# Mutating a nanobody against an S4 domain protein

The target was an RNA-binding S4 domain-containing protein from Hyphomicrobiales, and the binder was a 125-residue nanobody.

Target sequence: MPGTPPPPAGAEPARQRLDKWLWFTRVVKTRSLAARLVTEGHVRVNSVRVETASKAVKPGDVVTVALERHVRVLKVLAGGERRGPAPEAQTLYEDLAPRPSPSAGADAESDADEADG

Starting nanobody: QVQLVESGGGSVQAGGSLRLSCAASGYTSRVIIMGWFRQAPGKEREGVAALVLISGIKYYADSVKGRFTVSLDNAKNTVYLQMNSLKPEDTALYYCAAARGSDVRWDEPSEYDYWGQGTQVTVSA

Backbone model:
Amino acid sequence: MPGTPPPPAGAEPARQRLDKWLWFTRVVKTRSLAARLVTEGHVRVNSVRVETASKAVKPGDVVTVALERHVRVLKVLAGGERRGPAPEAQTLYEDLAPRPSPSAGADAESDADEADG
Amino acid sequence: QVQLVESGGGSVQAGGSLRLSCAASGYTSRVIIMGWFRQAPGKEREGVAALVLISGIKYYADSVKGRFTVSLDNAKNTVYLQMNSLKPEDTALYYCAAARGSDVRWDEPSEYDYWGQGTQVTVSA
């Protein structure tokens, strides 16, 4: 059956599948890699390991991703509607310890590409 | 400000074990990852192990994987490095380090903001 209409304005914050969220935020290059990282136990939500790629995340959740060479720790601000360009992706999350890192975005995408190889 | 104090170093024979401790104090709520580094004479400082505090995710250098274990005691703000099956090649000054960044390359010293003074580990043949 078709889905239920969206709730009224002021309802609960939108929730989004973890694998989609990791893909939309550009933490990983492909949704398949996002799902694989989750099912292989490399992702935690609020410090709890999540092994189900469809686990919903919501604003305020803290997502930790252990990539091969580095870790990303991101606070969810919103779900996304698509994998847009980097400035759009960056609106979906907040860095928890706001300190610039020269390797932040590029290394994550590079690691994801290598993992597909 | 975060202060890191290492302890537990010493001399052991090859095959022995040591447990290093790193007590963190000060404004630690923004520390995301703590790492252990080591530097042998004439060599560059290298990453040994790291632990992501919020999630418990752990990283190890290939040379120590299976022999060393990093762990956390949240109540004491203390990170440990259990070193088993020690080899003379493990002889080094061991440093504890902490970083606040949200995207941290675990084995890169330049990404860590706070450093301890180091504790000497000497492994004799």

Residues are numbered sequentially along each chain, not by an antibody scheme. Every structure and binding outcome here is a prediction from a computed model, not a measurement.

The site centered on the target's strands and adjoining loops. The nanobody's CDR2 loop lay against target R44, T64 and A66, while CDR3 made backbone hydrogen bonds with target R69, V71 and V73. Each mutant was compared with the parent sequence, meaning the best design up to that point.

## W106→L

W106, in CDR3, rested against target R69 and shared a backbone hydrogen bond with it. In simulations of the complex, the W106→L mutant bound far less favorably than the parent sequence and was dropped. It had no reliable pose. Leucine can make the same backbone bond, so the likelier loss was the broad indole ring, a good partner for arginine.

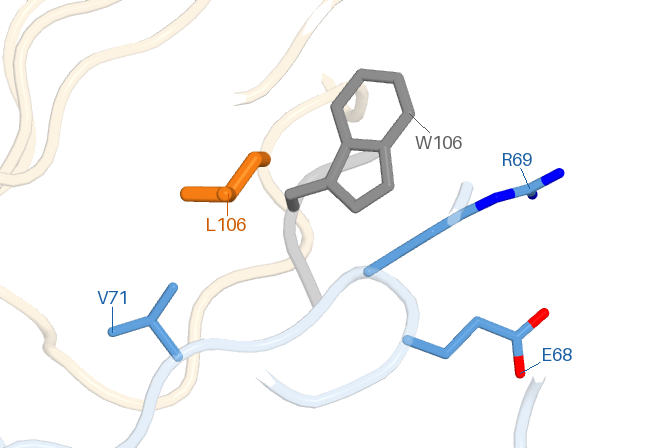
W106→L near target E68, R69 and V71, with the old side chain in gray, the new one in orange and target residues in blue. Dashes in these pictures mark polar contacts in a single prediction; a bond that most other predictions lack is treated as absent in the text.

## I57→W and W106→L

This mutant paired W106→L with I57→W in CDR2, where isoleucine touched target R44, T64 and A66. Predicted binding came out worse than for the parent sequence, which was retained. The drop was smaller than with W106→L alone, hinting that W57 compensated somewhat, but there was no dependable structure to show how.

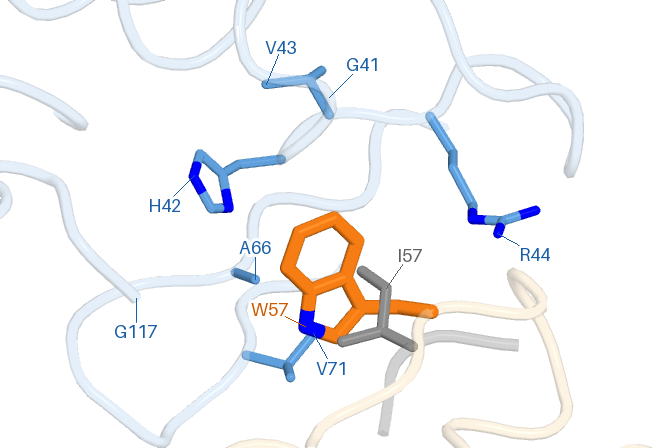
I57→W with target H42, R44, A66 and V71.

## V52→P and Y59→I

In CDR2, V52 touched target V71, while Y59 lay against target A66 and V71 and hydrogen-bonded to the backbone of target L67 and H70. Following V52→P and Y59→I, the nanobody was expected to bind far less tightly, and neither was kept. Its placement was uncertain. Proline may have distorted the backbone, or isoleucine may have lacked tyrosine's reach and hydroxyl group.

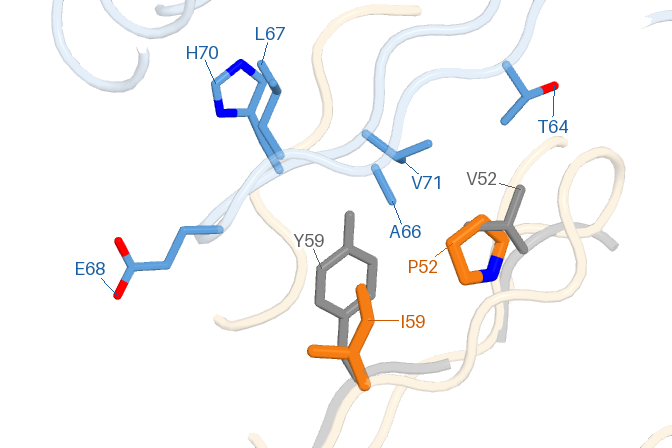
V52→P and Y59→I with target A66, L67, H70 and V71.

## S55→L and I57→V

S55 and I57 both touched target R44 and T64. S55 also had a backbone hydrogen bond to target R44, and I57 reached target A66. Together, S55→L and I57→V improved predicted binding, and this mutant became the parent sequence.

The nanobody shifted on the target. L55 spread across target H42, V43, R44, T64, V65 and A66, with a backbone hydrogen bond to target R49, while V57 met target H42 and A66. Binder I32 and I33 gained contact with target V71, and the backbone bond from binder I54 moved from target S47 to R44. Hydrogen bonds to target D95 and R99 were lost. Leucine plausibly covered surface that serine was too small to reach, though neither mutation was tested alone.

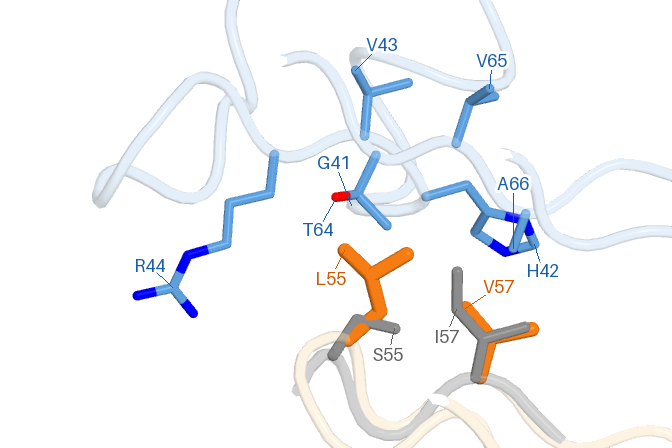
S55→L and I57→V with target H42, V43, R44, T64, V65 and A66.

## S102→A and R105→N

In CDR3, S102 paired its backbone with target V73, touched target V73, D95 and L96, and hydrogen-bonded to the backbone of that leucine. R105 touched target H70, close to the like charge of target R69. Relative to the parent sequence, S102→A with R105→N made a far poorer predicted binder and was discarded. No clear pose emerged. Losing the serine hydroxyl or arginine's long side chain may have outweighed any relief from charge repulsion.

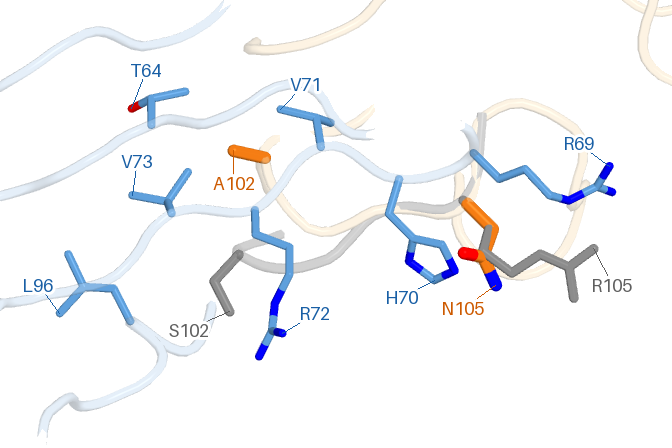
S102→A and R105→N with target R69, H70, V73 and L96.

## I32→L and S102→D

I32, in CDR1, sat on target V71 and V73, and S102 lay beside target V73, D95 and L96. The mutant carrying I32→L and S102→D was predicted to perform on par with the parent sequence, which stayed in place. L32 reached the same valines, and D102 kept serine's contacts despite the nearby negative charge of target D95. Binder I33 lost contact with target V71, but otherwise the interface seemed to absorb both changes.

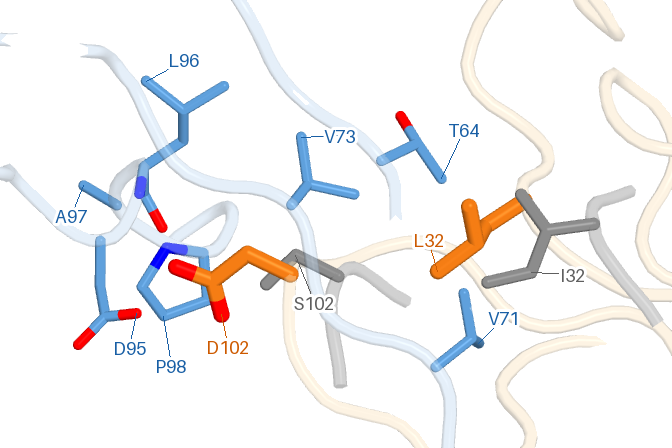
I32→L and S102→D with target V71, V73, D95 and L96.

## R30→Y and I32→M

R30→Y changed a CDR1 residue with no lasting target contact, and I32→M changed the one covering target V71 and V73. In simulations, this mutant bound far less favorably than the parent sequence and was set aside. It could not be placed reliably. Flexible methionine may suit the two valines less well than a branched side chain, but tyrosine could equally have been responsible.

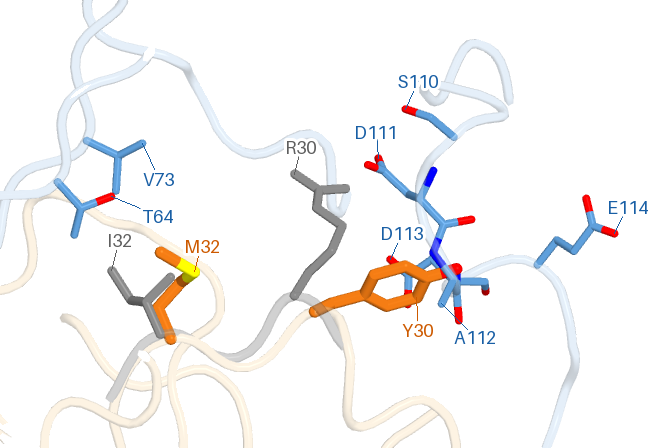
R30→Y and I32→M with target T64, V73 and S110 through E114.

## Y27→I and V52→L

Y27, in CDR1, had no consistent partner on the target, while V52 touched target V71. With Y27→I and V52→L, predicted binding was far worse than for the parent sequence, so both were dropped. The binding geometry was unresolved. Leucine might have crowded a spot suited to valine, or losing Y27 might have reshaped CDR1.

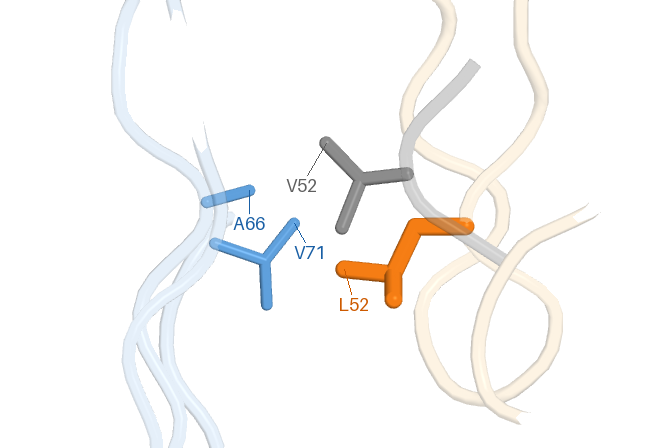
V52→L with target A66 and V71.

## V57→F

V57 lay against target H42 and A66. Following V57→F, the nanobody was expected to bind about as tightly as the parent sequence, and valine stayed. F57 touched the same residues, suggesting that this position had room for a larger hydrophobic group but gained little from it.

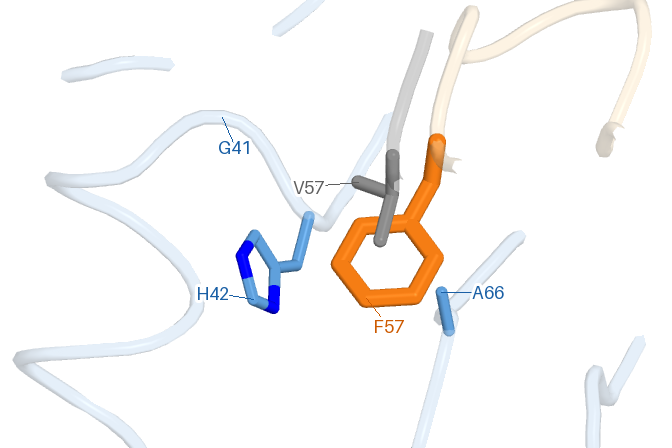
V57→F with target G41, H42 and A66.

## R30→Y and D107→T

R30→Y appeared again, now with D107→T in CDR3. Neither original residue held a persistent target contact. The pair greatly worsened predicted binding and was not kept. No trustworthy pose resulted, and the old contacts do not explain the loss. Both mutants containing R30→Y fared badly, which casts suspicion on it without isolating it.

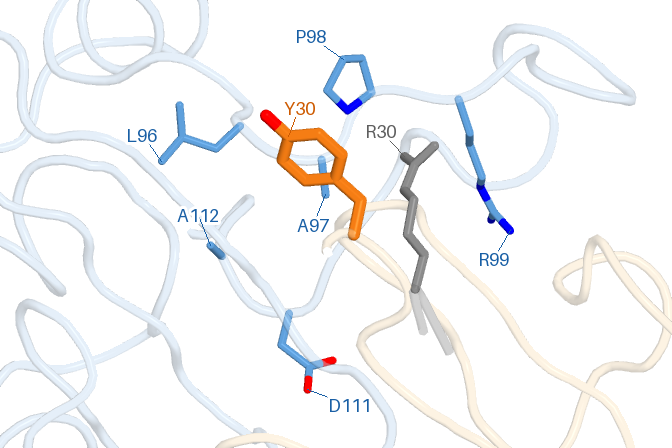
R30→Y with target L96, A97, P98 and R99.

## L55→F

L55 covered the target patch formed by H42 through R44 and T64 through A66. Relative to the parent sequence, L55→F made the nanobody a far poorer predicted binder, so leucine remained. The model settled on no convincing pose. Since both side chains are hydrophobic, shape probably mattered: a rigid, flat ring may not fit where branched leucine did.

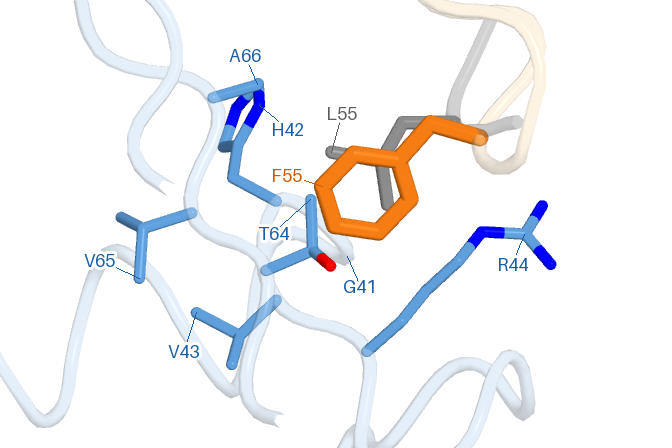
L55→F with target H42, V43, R44, T64, V65 and A66.

## S102→G

S102 touched target V73, D95 and L96, with hydrogen bonds to the backbones of the valine and leucine. The S102→G mutant was predicted to perform better than the parent sequence and replaced it.

G102 gave up the side-chain packing and made backbone-to-backbone hydrogen bonds with both target V73 and L96. Glycine's small size and conformational freedom probably let the main chain fit against both partners.

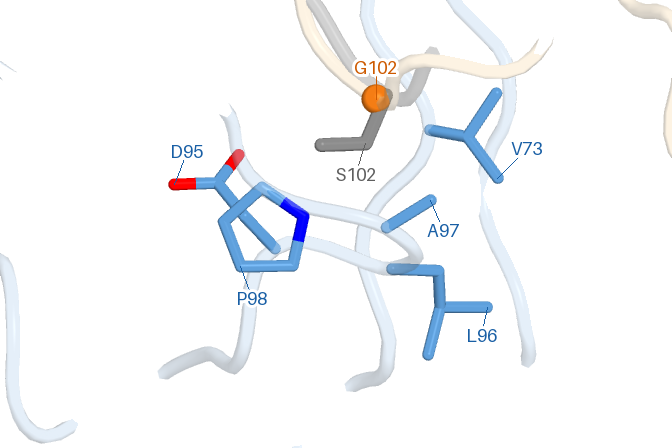
S102→G with target V73, D95, L96, A97 and P98.

## G101→R

The neighboring G101 only grazed target L96 and A97. In simulations, the G101→R mutant bound far less favorably than the parent sequence and was discarded. R101 merely brushed target A97, so the contacts do not account for so large a drop. One possibility is the cost of accommodating a long, charged side chain without a partner.

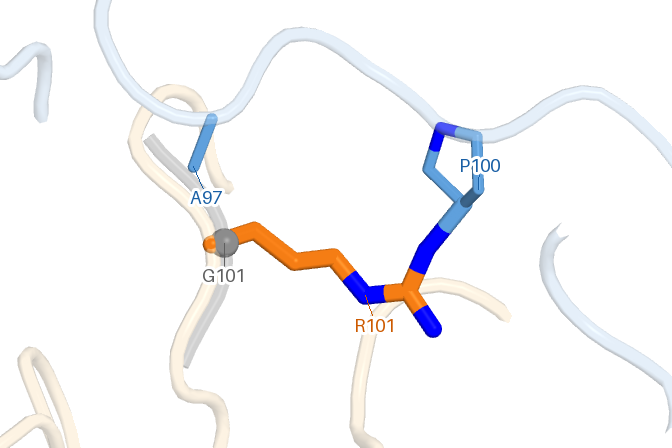
G101→R with target A97 and P100.

## G101→I

G101→I put a hydrophobic side chain at the same lightly engaged position. Predicted binding was about equivalent to that of the parent sequence, which kept its glycine. I101 reached target V73, but binder G102 lost its backbone bond to that residue. Binder I33 and L55 also lost contact with target V71 and V65, respectively. Gains and losses may have canceled, and glycine was evidently not essential here.

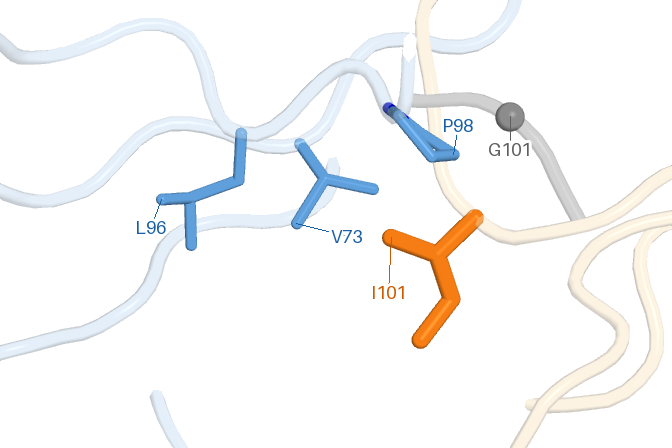
G101→I with target V73, L96 and P98.

## I54→T and E111→D

I54, in CDR2, touched target R44 and T64 and made a backbone hydrogen bond to the arginine. E111, in CDR3, no longer had a stable target contact. Following I54→T and E111→D, the nanobody was expected to bind more tightly, and both entered the parent sequence.

T54 lay against target R44 and hydrogen-bonded to it, while D111 found no regular partner. Binder L55 lost contact with target V65 and A66. A small hydroxyl-bearing residue suits an arginine neighbor, making T54 a plausible explanation, but an indirect effect of D111 cannot be excluded.

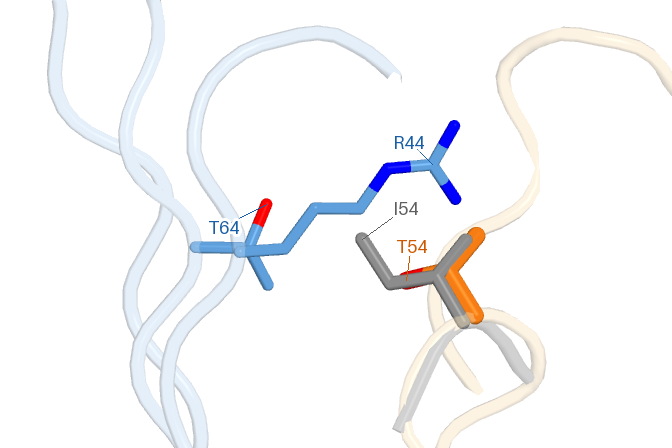
I54→T with target R44 and T64.

## D103→Y

D103, in CDR3, sat against target H70 and R72, forming a hydrogen bond with the first and a salt bridge with the second. D103→Y left predicted binding about the same and was not adopted. Y103 still touched both residues but lost the polar bonds, while binder D113 gained a salt bridge with target R99. That bridge, along with the ring's packing, may have made up the difference.

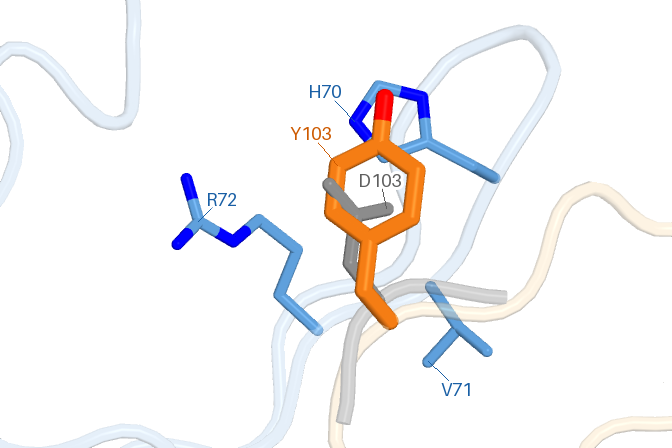
D103→Y with target H70, V71 and R72.

## L55→A and G102→D

L55 now covered target H42, V43, R44 and T64, and G102 paired its backbone with target V73 and L96. Relative to the parent sequence, L55→A with G102→D gave a far poorer predicted binder and was dropped. Its pose was uncertain. Aspartate had earlier been tolerated in place of serine at 102, pointing toward lost leucine packing, although giving up glycine probably cost something too.

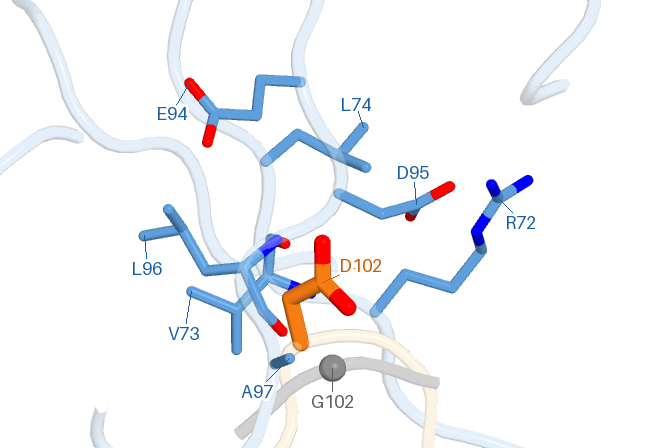
G102→D with target R72, V73, D95 and L96.

## Y59→I and R100→N

Y59 hydrogen-bonded to the backbone of target L67 and H70 and now leaned on target E68 and R69. Binder R100 had no sustained target contact. The mutant with Y59→I and R100→N was predicted to perform far worse than the parent sequence and was not kept. No reliable complex emerged. Both mutants containing Y59→I fell sharply, consistent with a need for tyrosine's ring and hydroxyl, though each carried another mutation.

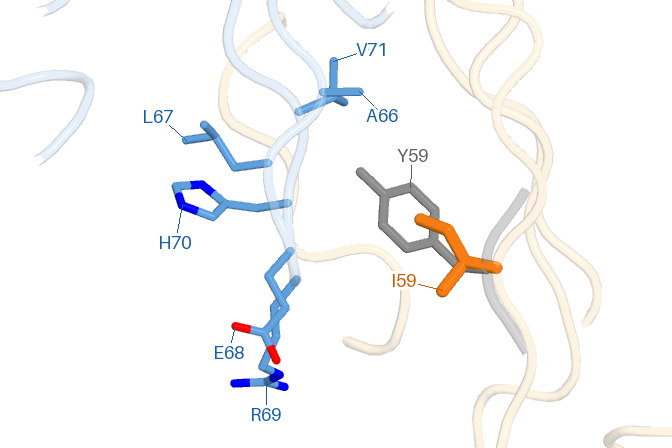
Y59→I with target L67, E68, R69 and H70.

## The final design

The best design carried I54→T, S55→L, I57→V, S102→G and E111→D. It was predicted to bind far better than the starting nanobody, with a confidently modeled interface.

Final sequence: QVQLVESGGGSVQAGGSLRLSCAASGYTSRVIIMGWFRQAPGKEREGVAALVLTLGVKYYADSVKGRFTVSLDNAKNTVYLQMNSLKPEDTALYYCAAARGGDVRWDEPSDYDYWGQGTQVTVSA

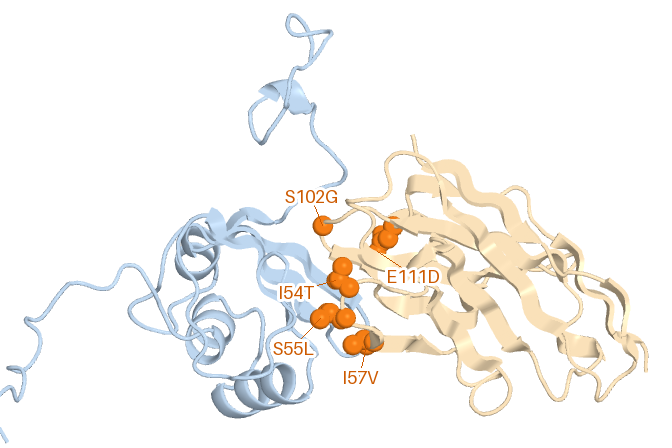
The final complex, with the target in pale blue, the nanobody in pale orange and side chains that differ from the start as orange spheres.

## What this target wants from a binder

In CDR2, the predictions favored leucine at 55 against target H42, V43, R44 and T64, and tyrosine at 59 to reach the target backbone. Threonine at 54, beside target R44, was favored in combination with D111. Position 57 accepted either valine or phenylalanine. Branched hydrophobic residues at binder positions 32, 33 and 52 covered target V71, with I32 also reaching target V73.

In CDR3, the predictions favored close backbone pairing: G102 with target V73 and L96, V104 with target V71, and W106 with target R69, where tryptophan far outperformed leucine. Binder D103 and D107 formed salt bridges with target R72 and R69, respectively, although tyrosine served about as well at 103.

The clearest mutations to avoid were W106→L, L55→F and G101→R, each of which sharply weakened predicted binding on its own. Y59→I, R30→Y and replacements of V52 also looked unfavorable, but were only seen alongside other mutations.